# Fitting a minibinder to a Pseudomonas effector

A methionine sits on a loop of this target, a type III secretion effector protein from Pseudomonas, near helices that mix greasy and charged side chains. The starting design, a 76-residue minibinder, laid its third helix across that surface and its first along neighboring loops.

Target sequence: MSVTIGTASLSKQAAAYVIKNPHETKNAFTVKSTDEAADILKISGSKAIAELKDSLKGYDLKSISTRELATIGSKLYESGLIDETVASRFTSGSMAFDKNGQQTDKDTKFNAIAMFNQMLGDTTELGHSEPANLSQQGFKMAISSLVAANHVANALAYFVNSAQSDLSVKERA

Starting binder: SYKYSDEYREELKAFKQAVLNRVKSRQKELADKGSKPLDSLFDEMMESIEKADTPKKVRVFVAIYDSRILNALKSL

Predicted complex (target, then binder):
């Protein structure tokens, strides 16, 4: 239950980014409609949307691994739907590193919706508290990429939830 | 408390060194490809990581500088 930031043991330095609100499902980036999600992902037409929903089957952005995020990010990048900076955010996943600096824990699940939102907040806070390490333009670039990653992750979450909800809608849920 | 112990400091140092090794490897890879000199950007990144006093700050600096490096490469 408790996330111990600030006193976290480094014996867990291979562990994922520590998420303060690991059960967060909604935030300022929550996507509320198919049109909004499609605009974010630069897709149009029922055929393209259906193909995307099919490819997302079995994923859950609130419980997803670095390997799964990398797979999704690569597919979207190769299709021209996201740029390299967003794809890099997805490939970086939970940012777990082993003692040799290699990515690790690539199949451990985490809440990507919560993580990307927190990462944007943490980066914003760092940029304000330690401005000597960041040019204004460099800070804006980092924020822009994290904003874009949040938009994309939440659009994907909308389509994942929509695909699952298609079976549940007959209950007026 | 573990946070201010010699054990914590040694573990943070080891983590930072692992991350710095990754950063240096990426810098060398780009240099071997004949990329434009981004040495000052990589120096800035490594300095920020070296000054970080928590694992969270290390990870945030990695995220920040990864974005800056990718953007600098687009200008080629």
């Amino acid at each position: 239950m408790s996330v111990t930031i600030g006193t976290a043991s480094l014996s867990k330095q291979a562990a994922a980014y520590v998420i303060k609100n690991p059960h967060e499902t909604k935030n300022a980036f929550t996507v509320k409609s198919t049109d909004e999600a499609a605009d974010i992902l630069k897709i149009s037409g029922s055929k393209a949307i259906a193909e995307l929903k099919d490819s997302l089957k079995g994923y859950d952005l609130k419980s997803i691994s670095t390997r799964e995020l990398a797979t999704i990010g690569s597919k979207l990048y190769e299709s021209g739907l996201i740029d390299e900076t967003v794809a890099s955010r997805f490939t970086s996943g939970s940012m777990a590193f082993d003692k040799n600096g290699q990515q690790t824990d690539k199949d451990t699940k985490f809440n990507a919706i919560a993580m990307f939102n927190q990462m944007l907040g943490d980066t914003t806070e760092l940029g304000h508290s330690e401005p000597a390490n960041l040019s204004q333009q460099g800070f804006k670039m980092a924020i822009s990429s994290l904003v874009a990653a949040n938009h994309v992750a939440n659009a994907l979450a909308y389509f994942v939830n929509s695909a699952q909800s298609d079976l549940s809608v007959k209950e007026r849920a | 408390s573990y946070k201010y112990s010699d054990e914590y400091r040694e573990e943070l140092k080891a983590f930072k060194q692992a991350v710095l090794n990754r950063v240096k490897s990426r810098q060398k890879e780009l240099a071997d490809k004949g990329s434009k000199p981004l040495d000052s950007l990589f120096d800035e990144m490594m300095e920020s990581i070296e000054k970080a006093d928590t694992p969270k700050k290390v990870r945030v600096f990695v995220a920040i500088y990864d974005s800056r490096i990718l953007n600098a490469l687009k200008s080629l």

Every structure and binding effect here, however plausible, was computed rather than measured. Each mutant was built on and compared with the best design so far, called the reference. All swaps were in the binder.

## The loops around target Met95 and Phe97

Tyr8Val/Arg22Leu replaced a tyrosine resting on target Leu10 and an arginine lying against target Phe97 and Gly101. Basically, the pair pushed predicted binding sharply downward. No reliable bound arrangement emerged, so the contacts could not explain the drop.

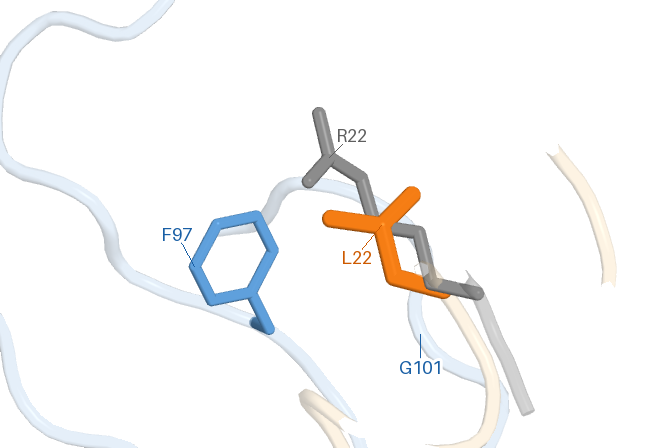
Arg22Leu, with the old side chain in gray, the new one in orange, and target Phe97 and Gly101 in blue. Dashes in these pictures mark polar contacts in a single prediction; the description keeps to bonds found in a majority of the models.

Arg59Met/Ser67Tyr changed an arginine that hydrogen-bonded to the target backbone at Gln13, Ala15 and Met95, and a serine bonded to target Ser145. This was likely a major setback. The binder could not be placed with confidence, perhaps partly because methionine's side chain cannot donate hydrogen bonds.

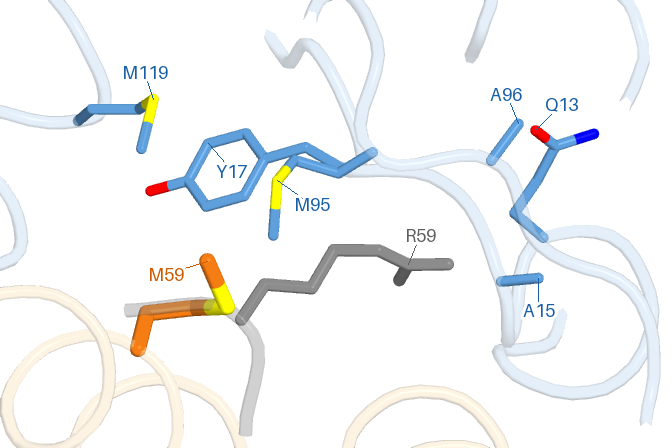
Arg59Met among target Gln13, Ala15, Tyr17 and Met95.

Ala14Thr/Arg22His altered an alanine with no lasting target contact and the arginine beside target Phe97 and Gly101. In simulations of the complex, this mutant bound far more favorably and became the reference. Binder His22 kept both neighbors and added a hydrogen bond to the Gly101 backbone, while Thr14 found no steady partner. Elsewhere, binder Ser67 bonded to target Arg89, and binder Lys74 formed a salt bridge with target Glu84. A ring that can both pack and hydrogen-bond plausibly suited this loop, though neither swap was tested alone.

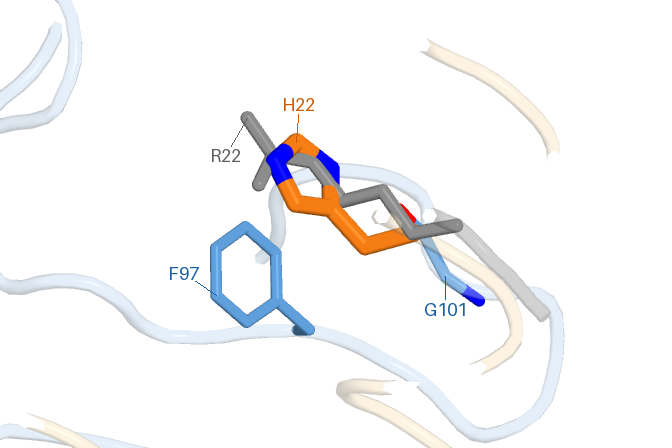
Arg22His beside target Phe97 and Gly101.

## The target's helical face

Tyr8Phe/Val60Glu changed a tyrosine now without steady target contact and a valine nestled against target Asp122, Thr123 and Leu126. Predicted binding fell steeply. There was no dependable model of the complex, but placing a negative charge beside Asp122 may have been costly.

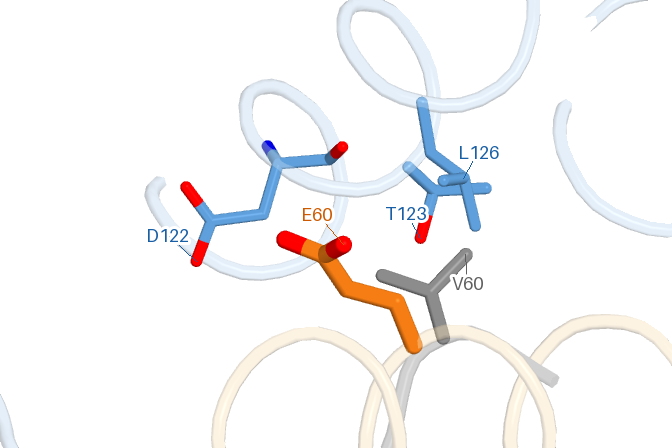
Val60Glu near target Asp122, Thr123 and Leu126.

Tyr8Trp/Ile64Thr replaced the same tyrosine and an isoleucine touching target Thr123, Leu134, Gly138 and Ala142. The pair was likely a setback. The tryptophan reached target Leu10, but the threonine kept only Thr123 and Ala142, suggesting that a smaller, more polar side chain filled this patch less well.

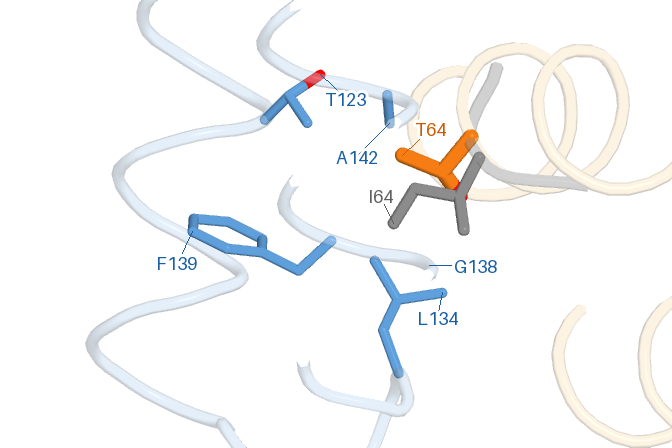
Ile64Thr among target Thr123, Leu134, Gly138 and Ala142.

Asp66Tyr/Lys74Gln changed an aspartate grazing target Ser92 and the lysine paired with target Glu84. In simulations, this mutant bound far less favorably than the reference. The tyrosine still only brushed Ser92, and the glutamine offered Glu84 a hydrogen bond in place of the salt bridge. Losing that charge pairing may have contributed, but hardly explained so large a drop.

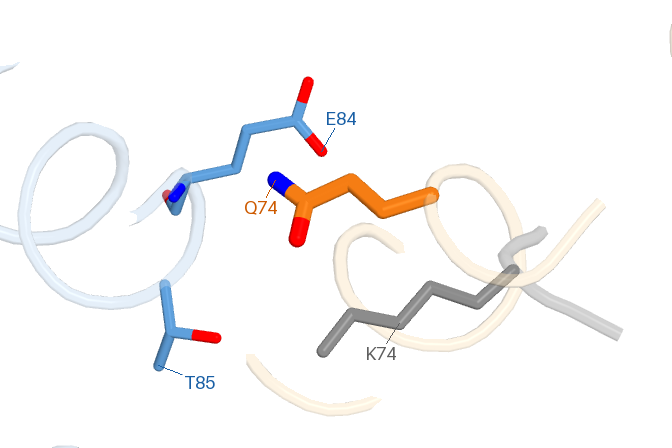
Lys74Gln beside target Glu84 and Thr85.

Glu11Ala/Phe61His replaced a glutamate touching target Leu10 and a phenylalanine lying on target Leu126 and Leu134. Basically, predicted binding went nowhere, and the reference stayed. The alanine still met Leu10, while the histidine only skimmed its leucines. Binder Ile64 lost some packing and binder Arg68 reached target Ser135, so gains and losses may have offset each other.

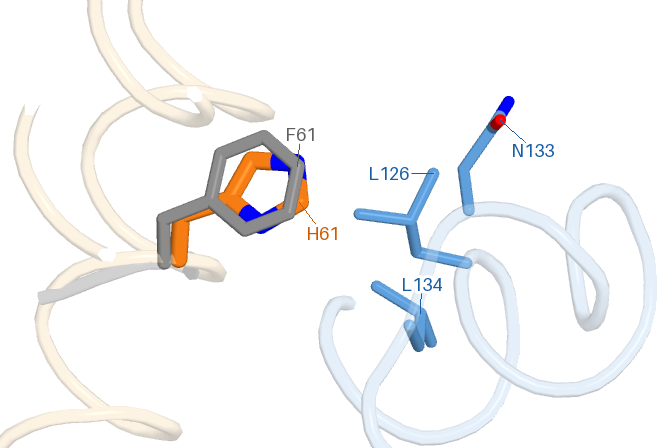
Phe61His near target Leu126, Asn133 and Leu134.

Tyr8Ile/Lys57Ser changed the unengaged tyrosine and a lysine that leaned on target Leu126 and formed a salt bridge with target Glu130. This was likely a large step backward. No trustworthy placement emerged. Serine cannot make that salt bridge, but every mutant replacing binder Tyr8 had also fared worse, so either swap could have been responsible.

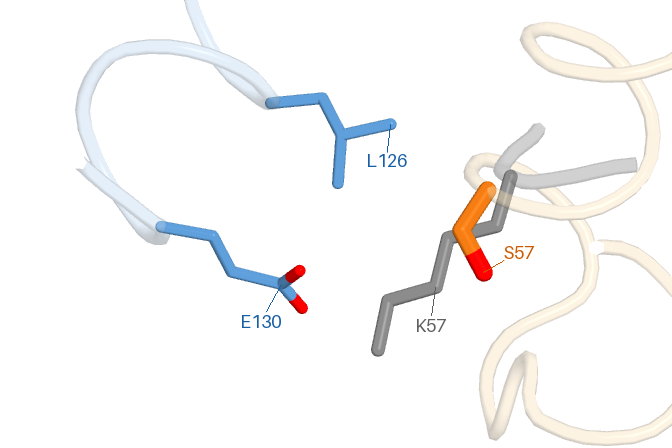
Lys57Ser beside target Leu126 and Glu130.

Phe15Val/Leu70Phe replaced a phenylalanine against target Ala14 and a leucine against target Thr85. The modelled mutant bound much less favorably than the reference. The valine kept Ala14, and the new phenylalanine met target Glu84 and Ser88. Meanwhile, binder Arg59 lost its packing and backbone bond with target Met95, an indirect change that may have mattered more.

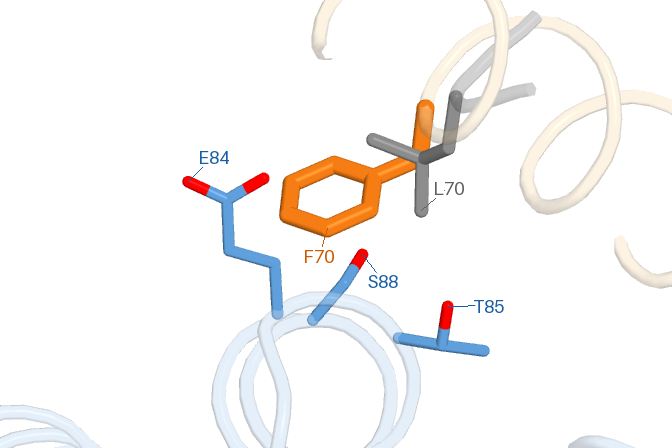
Leu70Phe near target Glu84, Thr85 and Ser88.

## The center of the site

Arg59Leu/Asn71Tyr changed the arginine, now bonded to the target backbone at Ala16 and Met95, and an asparagine resting on target Met141. Together they drove predicted binding far downward. The binder shifted, with the leucine against target Ala14 and Tyr17 and the tyrosine against target Thr85 and Met141. Like methionine earlier, leucine could not supply the arginine's hydrogen bonds, a probable cost in both mutants.

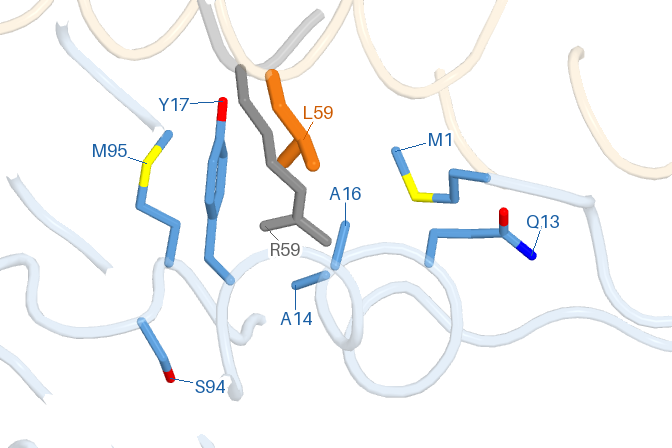
Arg59Leu among target Ala14, Ala16, Tyr17 and Met95.

Lys56Val/Ala63Ile replaced a lysine that touched target Asp122, paired with target Glu125 and sat near the like-charged target Lys20, plus an alanine with a backbone hydrogen bond to target Arg89. This was likely an improvement, and it became the reference. The valine kept Asp122, while the isoleucine settled against target Arg89, Met95, Met119 and Leu146. Binder Ser25 bonded to target Gln102 and binder Asp66 paired with Arg89, although binder Lys74 lost its salt bridge. Filling a mostly greasy pocket and removing a repulsion could both have helped.

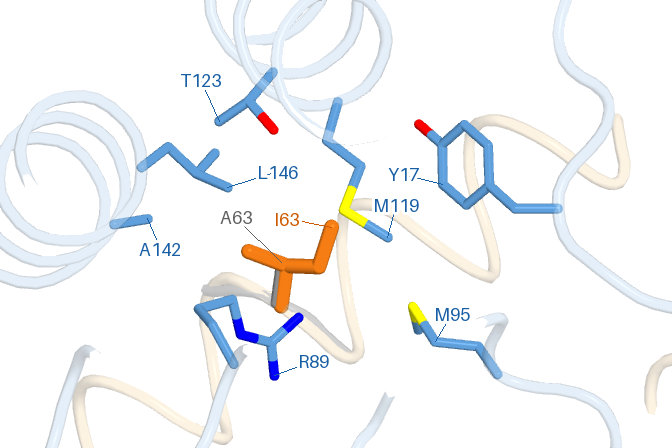
Ala63Ile among target Arg89, Met95, Met119 and Leu146.

Glu10Lys/Ser67Val changed a glutamate without a steady target partner and a serine now touching target Met141. In simulations, the mutant bound about as favorably as the reference and was not kept. The lysine stayed unengaged, and the valine added target Ala142. Contacts lost along the binder's first helix may have cancelled any gain.

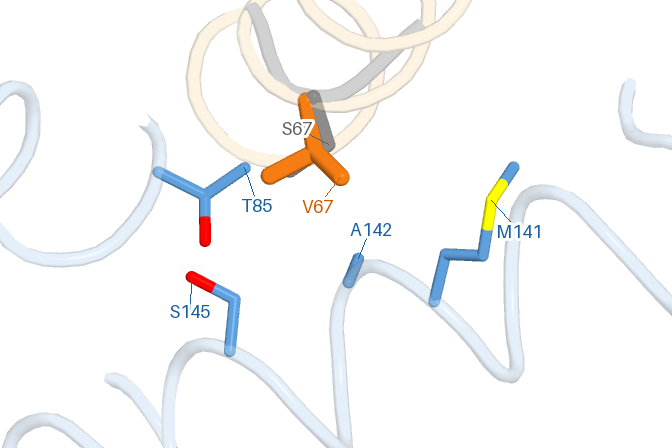
Ser67Val near target Thr85, Met141, Ala142 and Ser145.

Ala18Glu/Ile63Tyr replaced an alanine tucked against target Gln13 and Ala14 and the isoleucine in the pocket by target Met95. Basically, the swaps pushed predicted binding downward. The glutamate lay against target Phe97 and Asp98, the tyrosine missed target Leu146, and binder Ser25 lost its hydrogen bond. An acid beside Asp98, or a rigid ring in the pocket, may have fitted poorly.

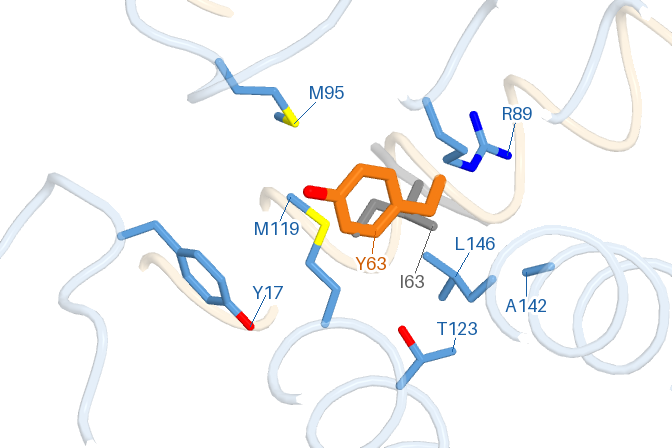
Ile63Tyr among target Arg89, Met95, Met119 and Leu146.

## The pocket and its flanks

Ala18Gln/Val19Lys changed that same alanine and a valine in faint contact with target Ala14 and Phe97. The pair was likely a setback. The lysine bonded to the target backbone at Ala15 and Met95, but binder Arg59 lost its own bond to Ala15, and the glutamine merely grazed the Phe97 loop. The lysine may have competed with Arg59, or position 18 may have preferred a small residue.

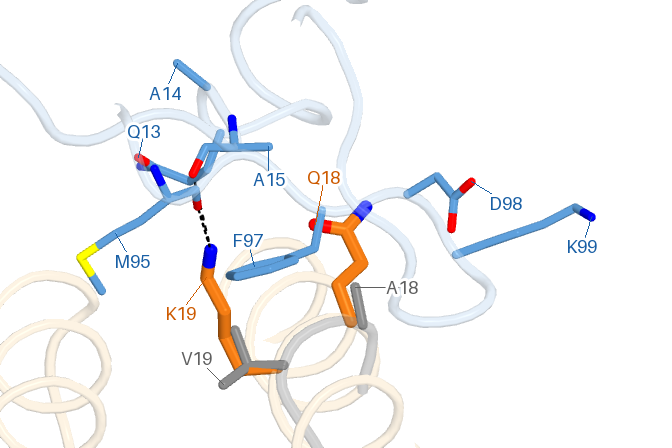
Ala18Gln/Val19Lys near target Ala14, Ala15, Met95 and Phe97.

Ile63Met/Arg68Asn replaced the pocket isoleucine and an arginine lying on target Gly138. The modelled mutant bound about as well as the reference, which stayed in place. The methionine retained target Arg89, Met95, Met119 and Leu146, and the asparagine hydrogen-bonded to target Ser135. A flexible hydrophobic chain apparently could stand in for isoleucine.

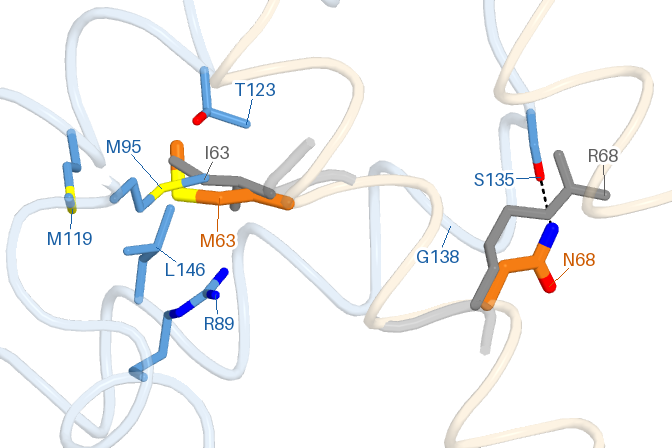
Ile63Met/Arg68Asn with target Met95, Met119, Ser135, Gly138 and Leu146.

Val19Glu/Arg59Lys changed the valine brushing target Ala14 and Phe97 and the arginine bonded to the target backbone at Ala15, Ala16 and Met95. Predicted binding hardly moved, so neither swap was carried forward. The glutamate rested on Ala14 and Phe97, while the lysine kept the bonds to Ala15 and Met95. This suggested that position 59 called for a positively charged hydrogen-bond donor, and that lysine could serve.

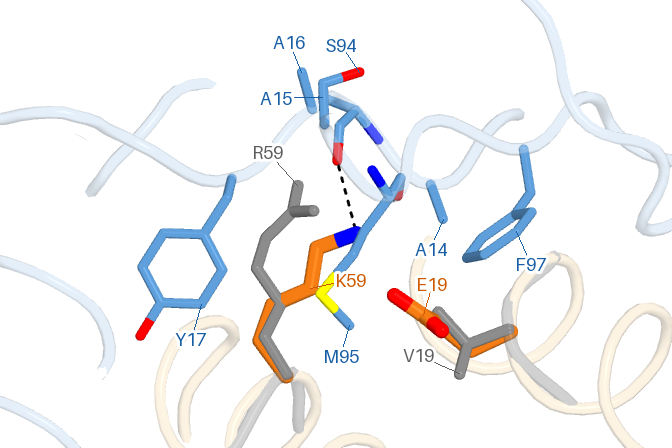
Val19Glu/Arg59Lys among target Ala15, Ala16, Tyr17, Met95 and Phe97.

Thr14Ser/Asn71Tyr replaced a threonine now touching target Lys12 and the asparagine on target Met141. This was likely a wash, and the reference stood. The serine let go of Lys12, the tyrosine kept Met141, and binder Lys74 regained its salt bridge with target Glu84. Tolerance of Asn71Tyr here pointed to Arg59Leu as the likelier cause of their earlier joint decline.

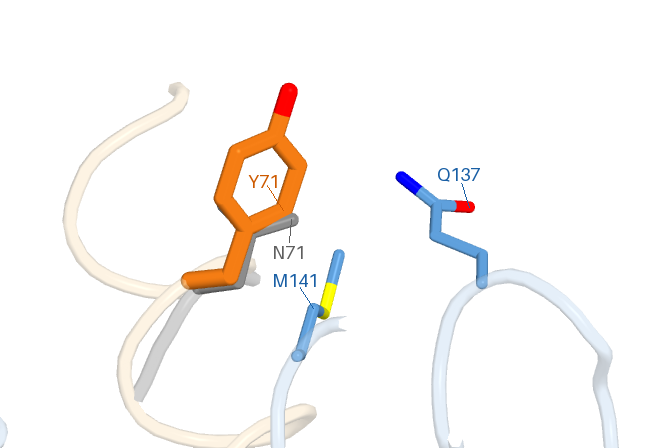
Asn71Tyr beside target Gln137 and Met141.

## The whole interface

The best design carried Ala14Thr/Arg22His/Lys56Val/Ala63Ile. It was predicted to bind far better than the start, with a confidently modelled interface.

Final binder: SYKYSDEYREELKTFKQAVLNHVKSRQKELADKGSKPLDSLFDEMMESIEKADTPVKVRVFVIIYDSRILNALKSL

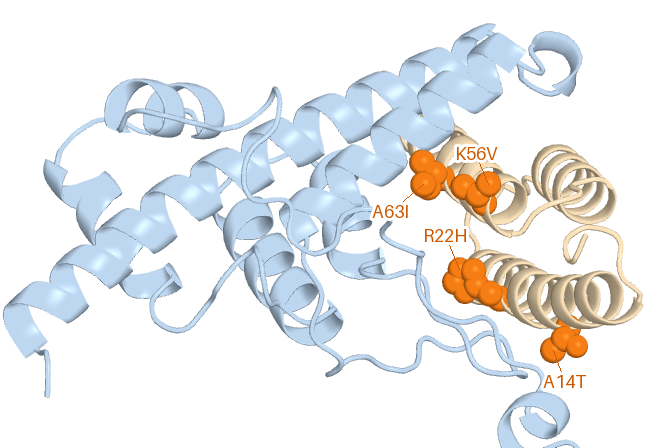
The final complex, with the target in pale blue, the binder in pale orange and side chains that differ from the start as orange spheres.

The predictions favored a binder anchored around target Met95. Binder position 59 suited arginine or lysine, which could hydrogen-bond to the target's loop backbone, and position 63 suited isoleucine or methionine, which reached target Met119 and Leu146. Hydrophobic binder residues Val56, Val60 and Ile64 covered the adjoining helices, while binder Lys57 and Asp66 matched the charges of target Glu130 and Arg89. On the binder's first helix, the favored combination put a small alanine at 18 and a histidine at 22, the latter against target Phe97 and Gly101.

Because swaps came in pairs, these preferences remained inferences. With that caution, the predictions argued against a nonpolar residue at binder position 59, an acid at 60, a small polar residue at 64, aromatic rings at 63 or 70, and replacing Tyr8 or the charged side chains at 57, 66 and 74.